# Mutating a minibinder against a clostridial DUF2442 protein

The starting design is an 81-residue helical minibinder that rests its third and fourth helices against a helix of its target, a DUF2442 domain-containing protein from Clostridia. All structures and effects on binding described here are computed, and none has been tested by experiment.

Target sequence: MEYYPEVVQVIPTEDYKVYIYFDDGSIKLFDASSLLEKGEFQRLKDKKFFMERCTVLNGTLAWDVSGNYDETTCLDLDPIVLYETCPEVQEPTWLFEKIENEFRQKINKEGAI

Starting binder sequence: QNPYEANLSPEAKALLARLTAAVRRGEKLSDYVDELVEVFKQMSPEQMLNAFRVLLEENRGYPHRLEDISRLFHEAYDRAQ

Binder residues Phe40, Phe52, Phe73, His74 and Tyr77 gather around target Phe103, while the binder's Leu56, Arg60 and Leu66 meet target Phe96. Salt bridges join binder Arg53 to target Glu100 and binder Asp78 to target Lys106. Each mutation alters the binder and is judged against the working design, the best one found up to that point.

## H64E

His64, in helix 4, makes no steady contact with the target. Binding with H64E is predicted to worsen. The mutant has no reliable docked position, so contacts cannot explain the loss, although a new negative charge may be unwelcome near this acidic target. His64 stays.

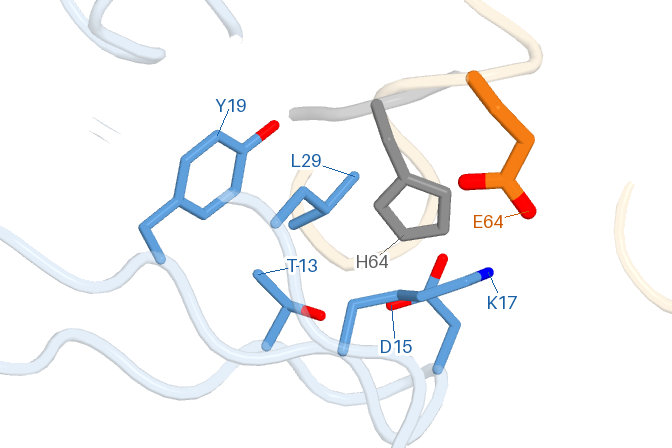
H64E near target Thr13, Asp15, Lys17, Tyr19 and Leu29, with the old side chain in gray, the new one in orange and target residues in blue. Dashes in these pictures mark polar contacts in a single prediction; only those that persist from model to model count as bonds in the text.

## F40W

Phe40, in helix 2, lies against target Phe103. F40W is computed to be neutral for binding. Tryptophan touches the same residue, suggesting that the larger ring fits but finds nothing more to grip. The working design keeps Phe40.

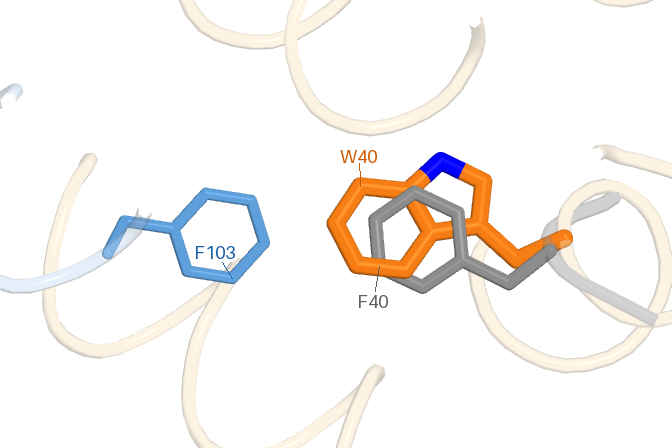
F40W beside target Phe103, with the old binder laid onto the new pose.

## E67M

Glu67, in helix 4, only grazes target Ile99. The prediction for E67M is that binding goes up. Met67 packs against Gln9 and Ile11 on a target strand and makes a backbone hydrogen bond to Gln9. Binder Pro63 also gains a backbone hydrogen bond to Gln9, and binder His64 reaches target Tyr21. A flexible, nonpolar side chain probably settles on this strand more readily than a carboxylate, which is costly to strip of water. E67M enters the working design.

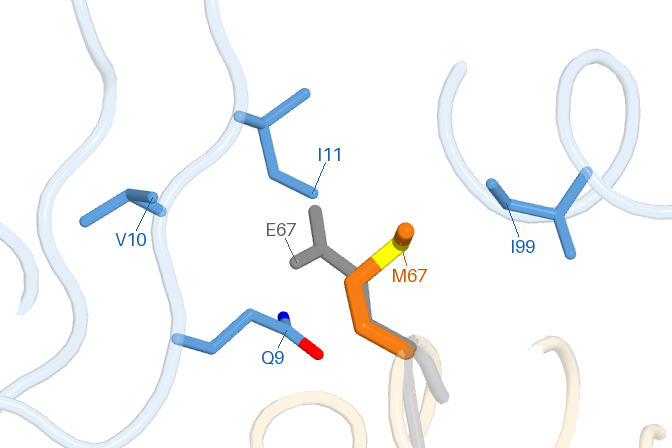
E67M with target Gln9, Val10, Ile11 and Ile99, the old binder laid onto the new pose.

## L66A

Leu66, in helix 4, now touches target Leu95, Phe96 and Ile99 and has a backbone hydrogen bond to target Gln9. After L66A, the binder is expected to bind more tightly. Alanine keeps all of these except Ile99, which binder Leu56 and Ser70 take up, while binder His64 leaves target Tyr21. The smaller side chain may let its neighbors seat more closely against the target helix. L66A is carried forward alongside E67M.

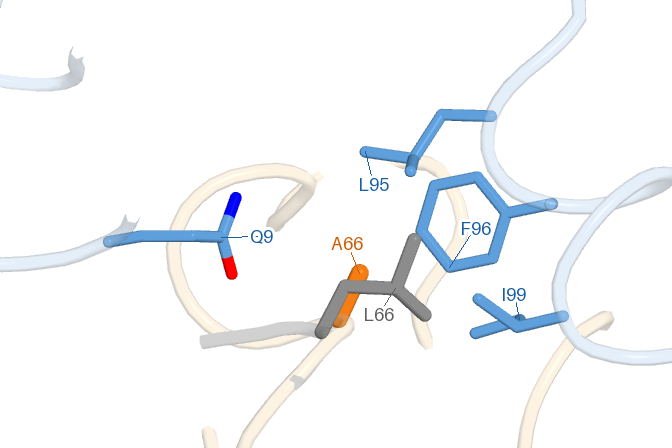
L66A among target Gln9, Leu95, Phe96 and Ile99.

## P63I

Pro63, at the start of helix 4, contacts target Glu91 and Phe96 and makes a backbone hydrogen bond to target Gln9. Compared with the working design, the P63I mutant ranks far lower for predicted binding. Modeling cannot place it on the target with confidence. Isoleucine is bulky and branched close to the backbone, so it may crowd this spot or start the helix poorly. Pro63 remains.

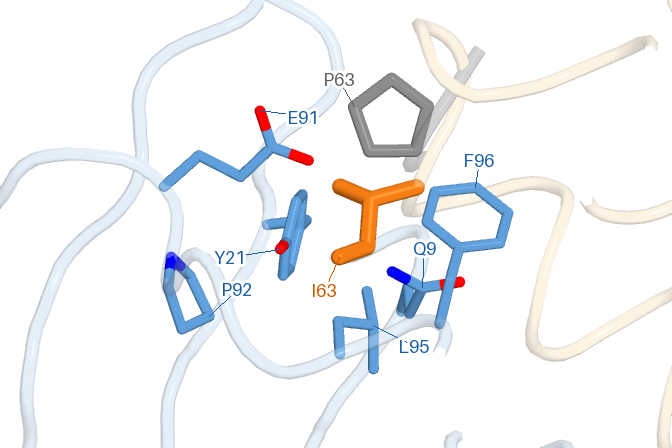
P63I near target Gln9, Tyr21, Glu91 and Phe96, with the mutant laid onto the earlier design's pose.

## D78L

Asp78, late in helix 4, forms a salt bridge with target Lys106 but also lies near the like charge of target Glu110. Predicted binding with D78L holds steady. Leucine merely brushes Lys106. Removing an attraction and a repulsion together may leave little net change, and the mutation is not adopted.

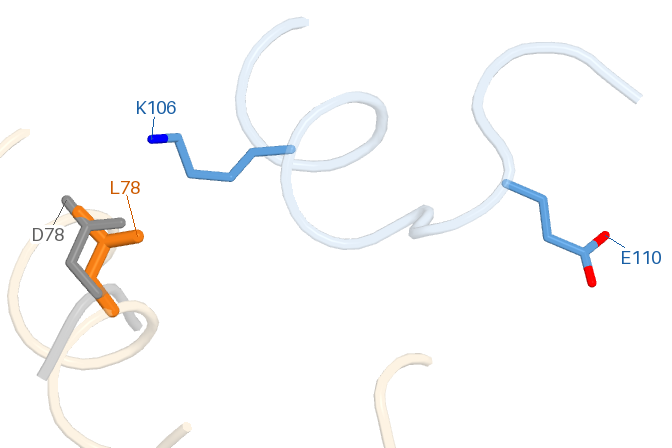
D78L beside target Lys106 and Glu110.

## L56V

Leu56, in helix 3, spans target Phe96, Ile99 and Glu100. In the models, L56V is neutral for binding. The shorter valine reaches only Phe96, which suggests that a small aliphatic side chain making this one contact is enough. With nothing gained, Leu56 stays.

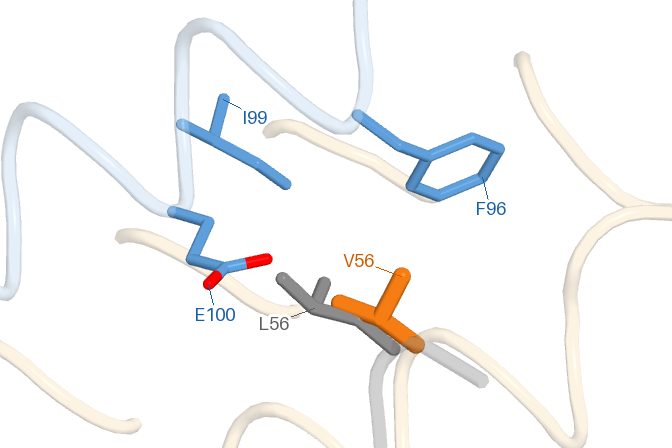
L56V facing target Phe96, Ile99 and Glu100.

## P45G

Pro45, in helix 3, lightly touches target Ile107. The computed verdict on P45G is that binding is flat. Glycine skims target Ile107, Ala112 and Ile113, and binder Tyr77 picks up Ala112. These contacts at the very end of the target chain appear too peripheral to matter. Proline is retained.

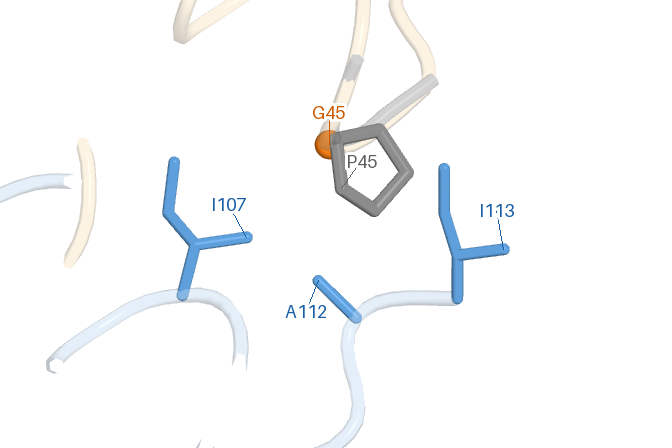
P45G near target Ile107, Ala112 and Ile113.

## Y77L

Tyr77, in helix 4, rests on target Phe103, Lys106, Ile107 and Glu110. After Y77L, the binder is expected to bind as before. Leucine covers the same residues, though binder His74 loses a hydrogen bond to Lys106. Nonpolar bulk seems to matter more here than the ring or its hydroxyl. The working design is unchanged.

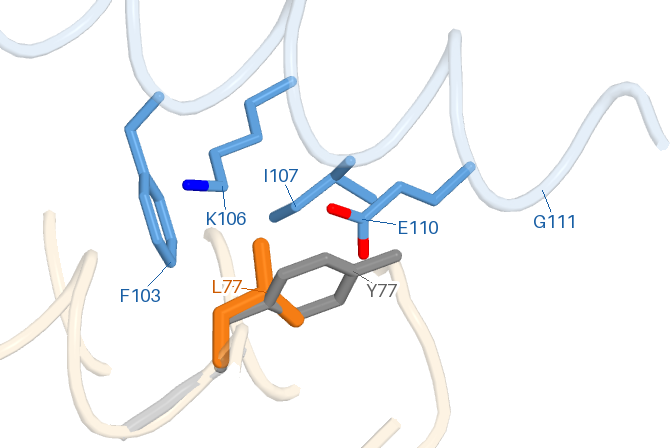
Y77L against target Phe103, Lys106, Ile107 and Glu110.

## H64Q

In the working design, His64 makes only glancing contact with target Gln9 and Tyr21. The H64Q mutant ranks below that design for predicted binding. Glutamine still grazes Gln9, but binder Pro63 and Ala66 lose their backbone hydrogen bonds to it. New contacts, including a backbone hydrogen bond from binder Gly61 to target Glu91, do not appear to compensate.

Since neutral glutamine and charged glutamate both lose ground, charge alone is an unlikely explanation. Histidine may help align helix 4 with the target strand, and it is kept.

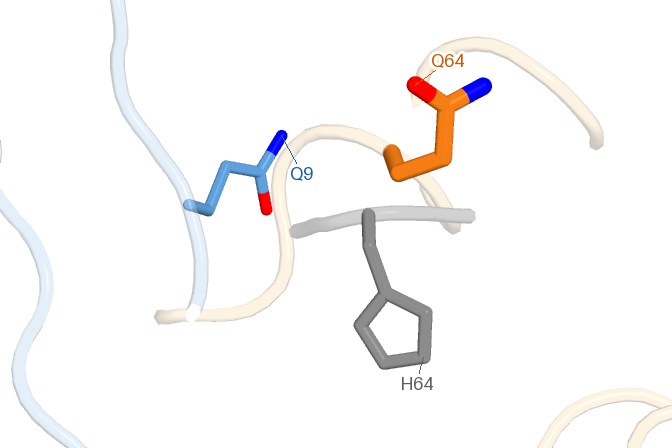
H64Q beside target Gln9, with the old binder laid onto the new pose.

## L56F

Leu56 still lies across target Phe96, Ile99 and Glu100. Binding with L56F is predicted to worsen sharply. The ring touches Phe96 and Ile99 but not Glu100, and binder Met67 replaces Ser70 against Ile99. Given that valine is tolerated, the likely problem is size: a rigid ring may wedge the helices out of their preferred fit. Leucine stays.

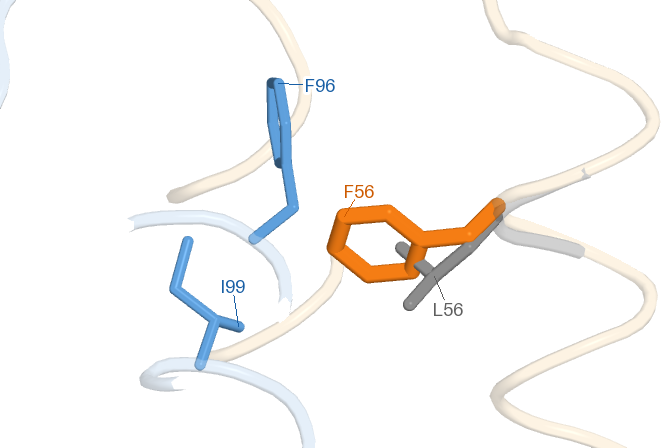
L56F with target Phe96 and Ile99, the old binder laid onto the new pose.

## A66R

Ala66 sits against target Leu95 and Phe96, with a backbone hydrogen bond to target Gln9. A66R is computed to be strongly unfavorable for binding. Arginine gains a salt bridge to target Glu91 and touches target Ile99, but gives up alanine's contacts, and binder Met67 also loses its hydrogen bond to Gln9. Alanine thus outperforms both leucine and arginine, pointing to a tight nonpolar site where a salt bridge cannot make up for poor fit. Ala66 is retained.

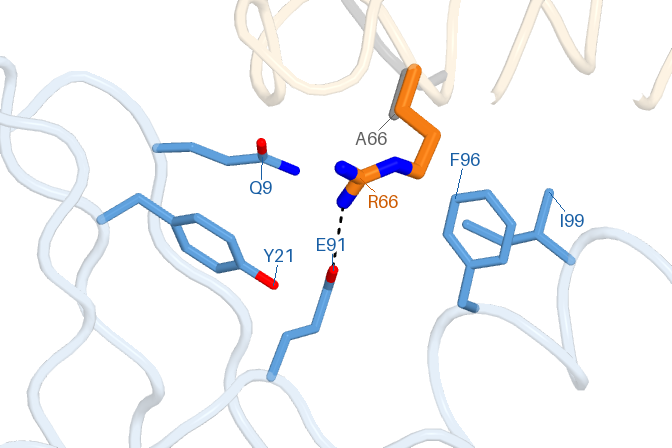
A66R among target Gln9, Tyr21, Glu91, Phe96 and Ile99, with the old binder laid onto the new pose.

## Y62P

Tyr62, in the loop before helix 4, just brushes target Phe96. The prediction for Y62P is that binding falls steeply. No dependable complex emerges, and so faint a contact hardly explains the loss. A second proline next to Pro63 may distort the turn that positions helix 4. The mutation is set aside.

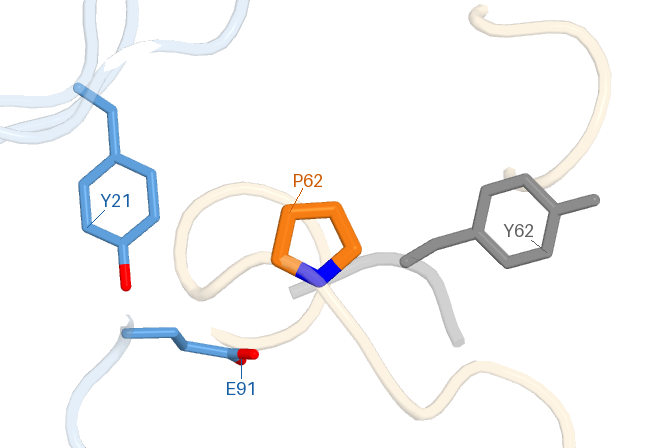
Y62P near target Tyr21 and Glu91, with the mutant laid onto the earlier design's pose.

## F52L

Phe52, in helix 3, covers target Ile99, Glu100 and Phe103. After F52L, the binder is expected to bind more loosely. Leucine holds only Phe103, and binder Leu56 loses Glu100. Binder Met48, His64 and Met67 gain contacts with target Phe103, Tyr21 and Ile99, respectively, but these apparently cannot replace a broad ring at the center of the interface. Phe52 remains.

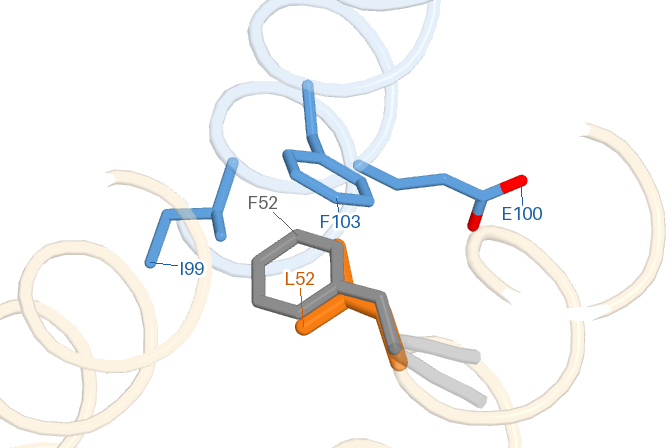
F52L facing target Ile99, Glu100 and Phe103.

## R71A

Arg71, in helix 4, has only a faint contact with target Thr55. Set against the working design, the R71A mutant ranks far lower for predicted binding. Its placement on the target is uncertain, and the lost contact seems too small to account for the drop. Arginine may support the binder's fold or offer useful positive charge to an acidic target. It is left in place.

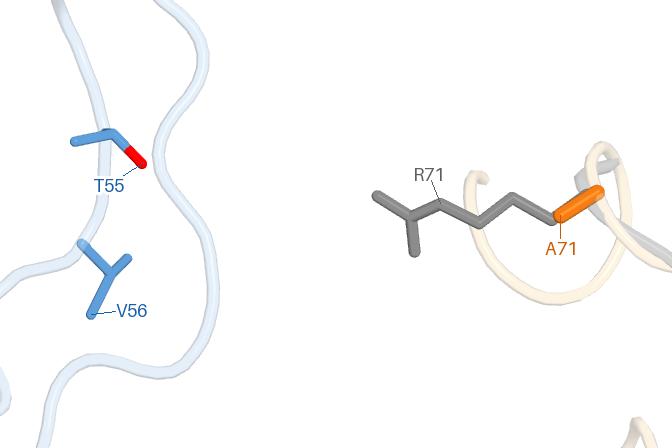
R71A near target Thr55 and Val56.

## P63S

Pro63 continues to touch target Glu91 and Phe96 and to make its backbone hydrogen bond to target Gln9. Binding with P63S is predicted to improve. Serine preserves that bond and trades the packing for a hydrogen bond to Glu91, while binder His64 regains target Tyr21. Unlike isoleucine, serine is small, polar and common at helix starts, which plausibly suits a cramped position beside a carboxylate. P63S joins E67M and L66A in the working design.

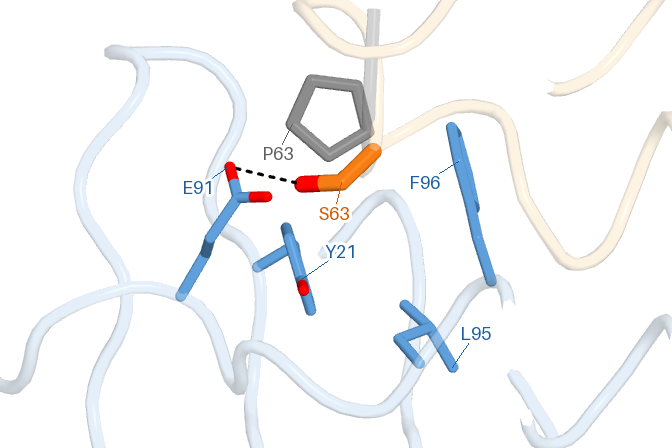
P63S among target Tyr21, Glu91, Leu95 and Phe96.

## F52L with Ser63 present

In the updated working design, Phe52 still covers target Ile99, Glu100 and Phe103. Here F52L is computed to be unfavorable for binding. Leucine again keeps only Phe103, binder Leu56 loses Glu100, and binder Met48 and Met67 move onto Phe103 and Ile99. The repeated pattern supports a need for the ring's reach, whether position 63 holds proline or serine. Phe52 is kept.

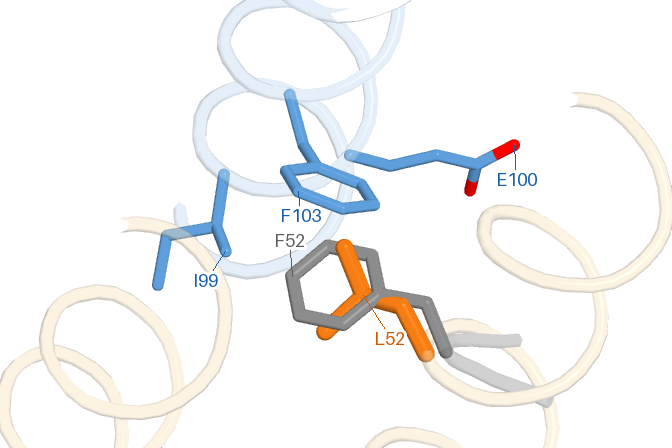
F52L in the Ser63 design, beside target Ile99, Glu100 and Phe103.

## N59R

Asn59, at the end of helix 3, skims target Phe96. The modeled result for N59R is that binding goes down. Arginine packs against Phe96, but binder Leu56 and Ser70 lose target Ile99, which binder Met67 now touches. The longer side chain seems to gain its contact at the expense of neighboring packing. Asn59 stays.

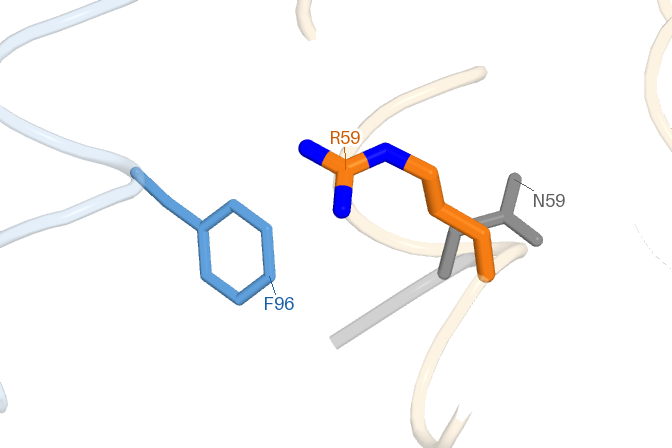
N59R beside target Phe96.

## R53S

Arg53, in helix 3, lies along target Glu100 and forms a salt bridge with it, despite the like charge of target Arg104 nearby. After R53S, the binder is expected to bind less tightly. Serine offers Glu100 only a hydrogen bond. Binder Leu49 gains target Phe103 and Ile107, and binder Ser63 packs against target Glu91, yet arginine's charge and length are probably worth more. Arg53 is retained.

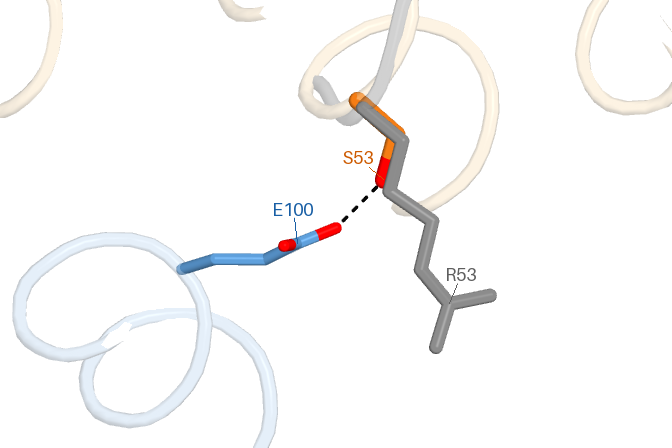
R53S facing target Glu100.

## The final design

The best design overall combines E67M, L66A and P63S, all in the first part of helix 4. It ranks far above the starting design for predicted binding, and its interface is modeled with confidence.

Final binder sequence: QNPYEANLSPEAKALLARLTAAVRRGEKLSDYVDELVEVFKQMSPEQMLNAFRVLLEENRGYSHRAMDISRLFHEAYDRAQ

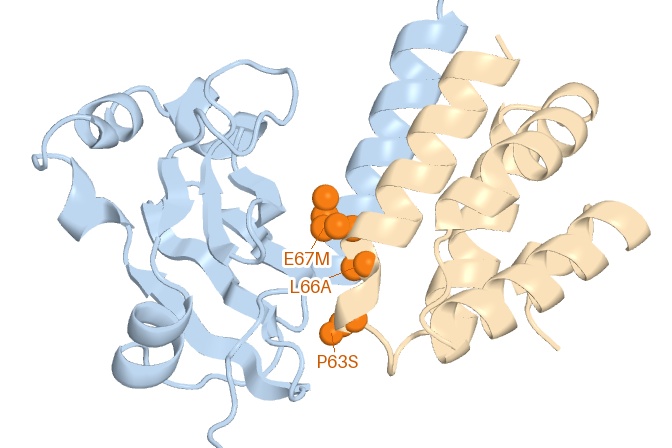
The final complex, with the target in pale blue, the binder in pale orange and the side chains that differ from the start as orange spheres.

## What this target wants from a binder

The predictions favor a binder that covers Phe96, Ile99 and Phe103 on the target helix while also reaching Gln9, Ile11 and Tyr21 on the target's strands. Along the helix, they favor phenylalanine at binder position 52, a modest aliphatic side chain at 56 and arginine at 53 to pair with target Glu100. Toward the strands, they favor a small hydrogen-bonding residue at binder position 63, histidine at 64, alanine at 66 and a flexible nonpolar residue at 67, with the backbone hydrogen bonds to target Gln9 intact.

Binder positions 40, 45, 77 and 78 accept the substitutions tried with little predicted effect. The models argue against bulky replacements at 56, 59, 63 and 66, against proline at 62 and against trimming Phe52, Arg53 or Arg71. A light contact does not by itself make a residue safe to replace, as binder Tyr62, His64 and Arg71 illustrate.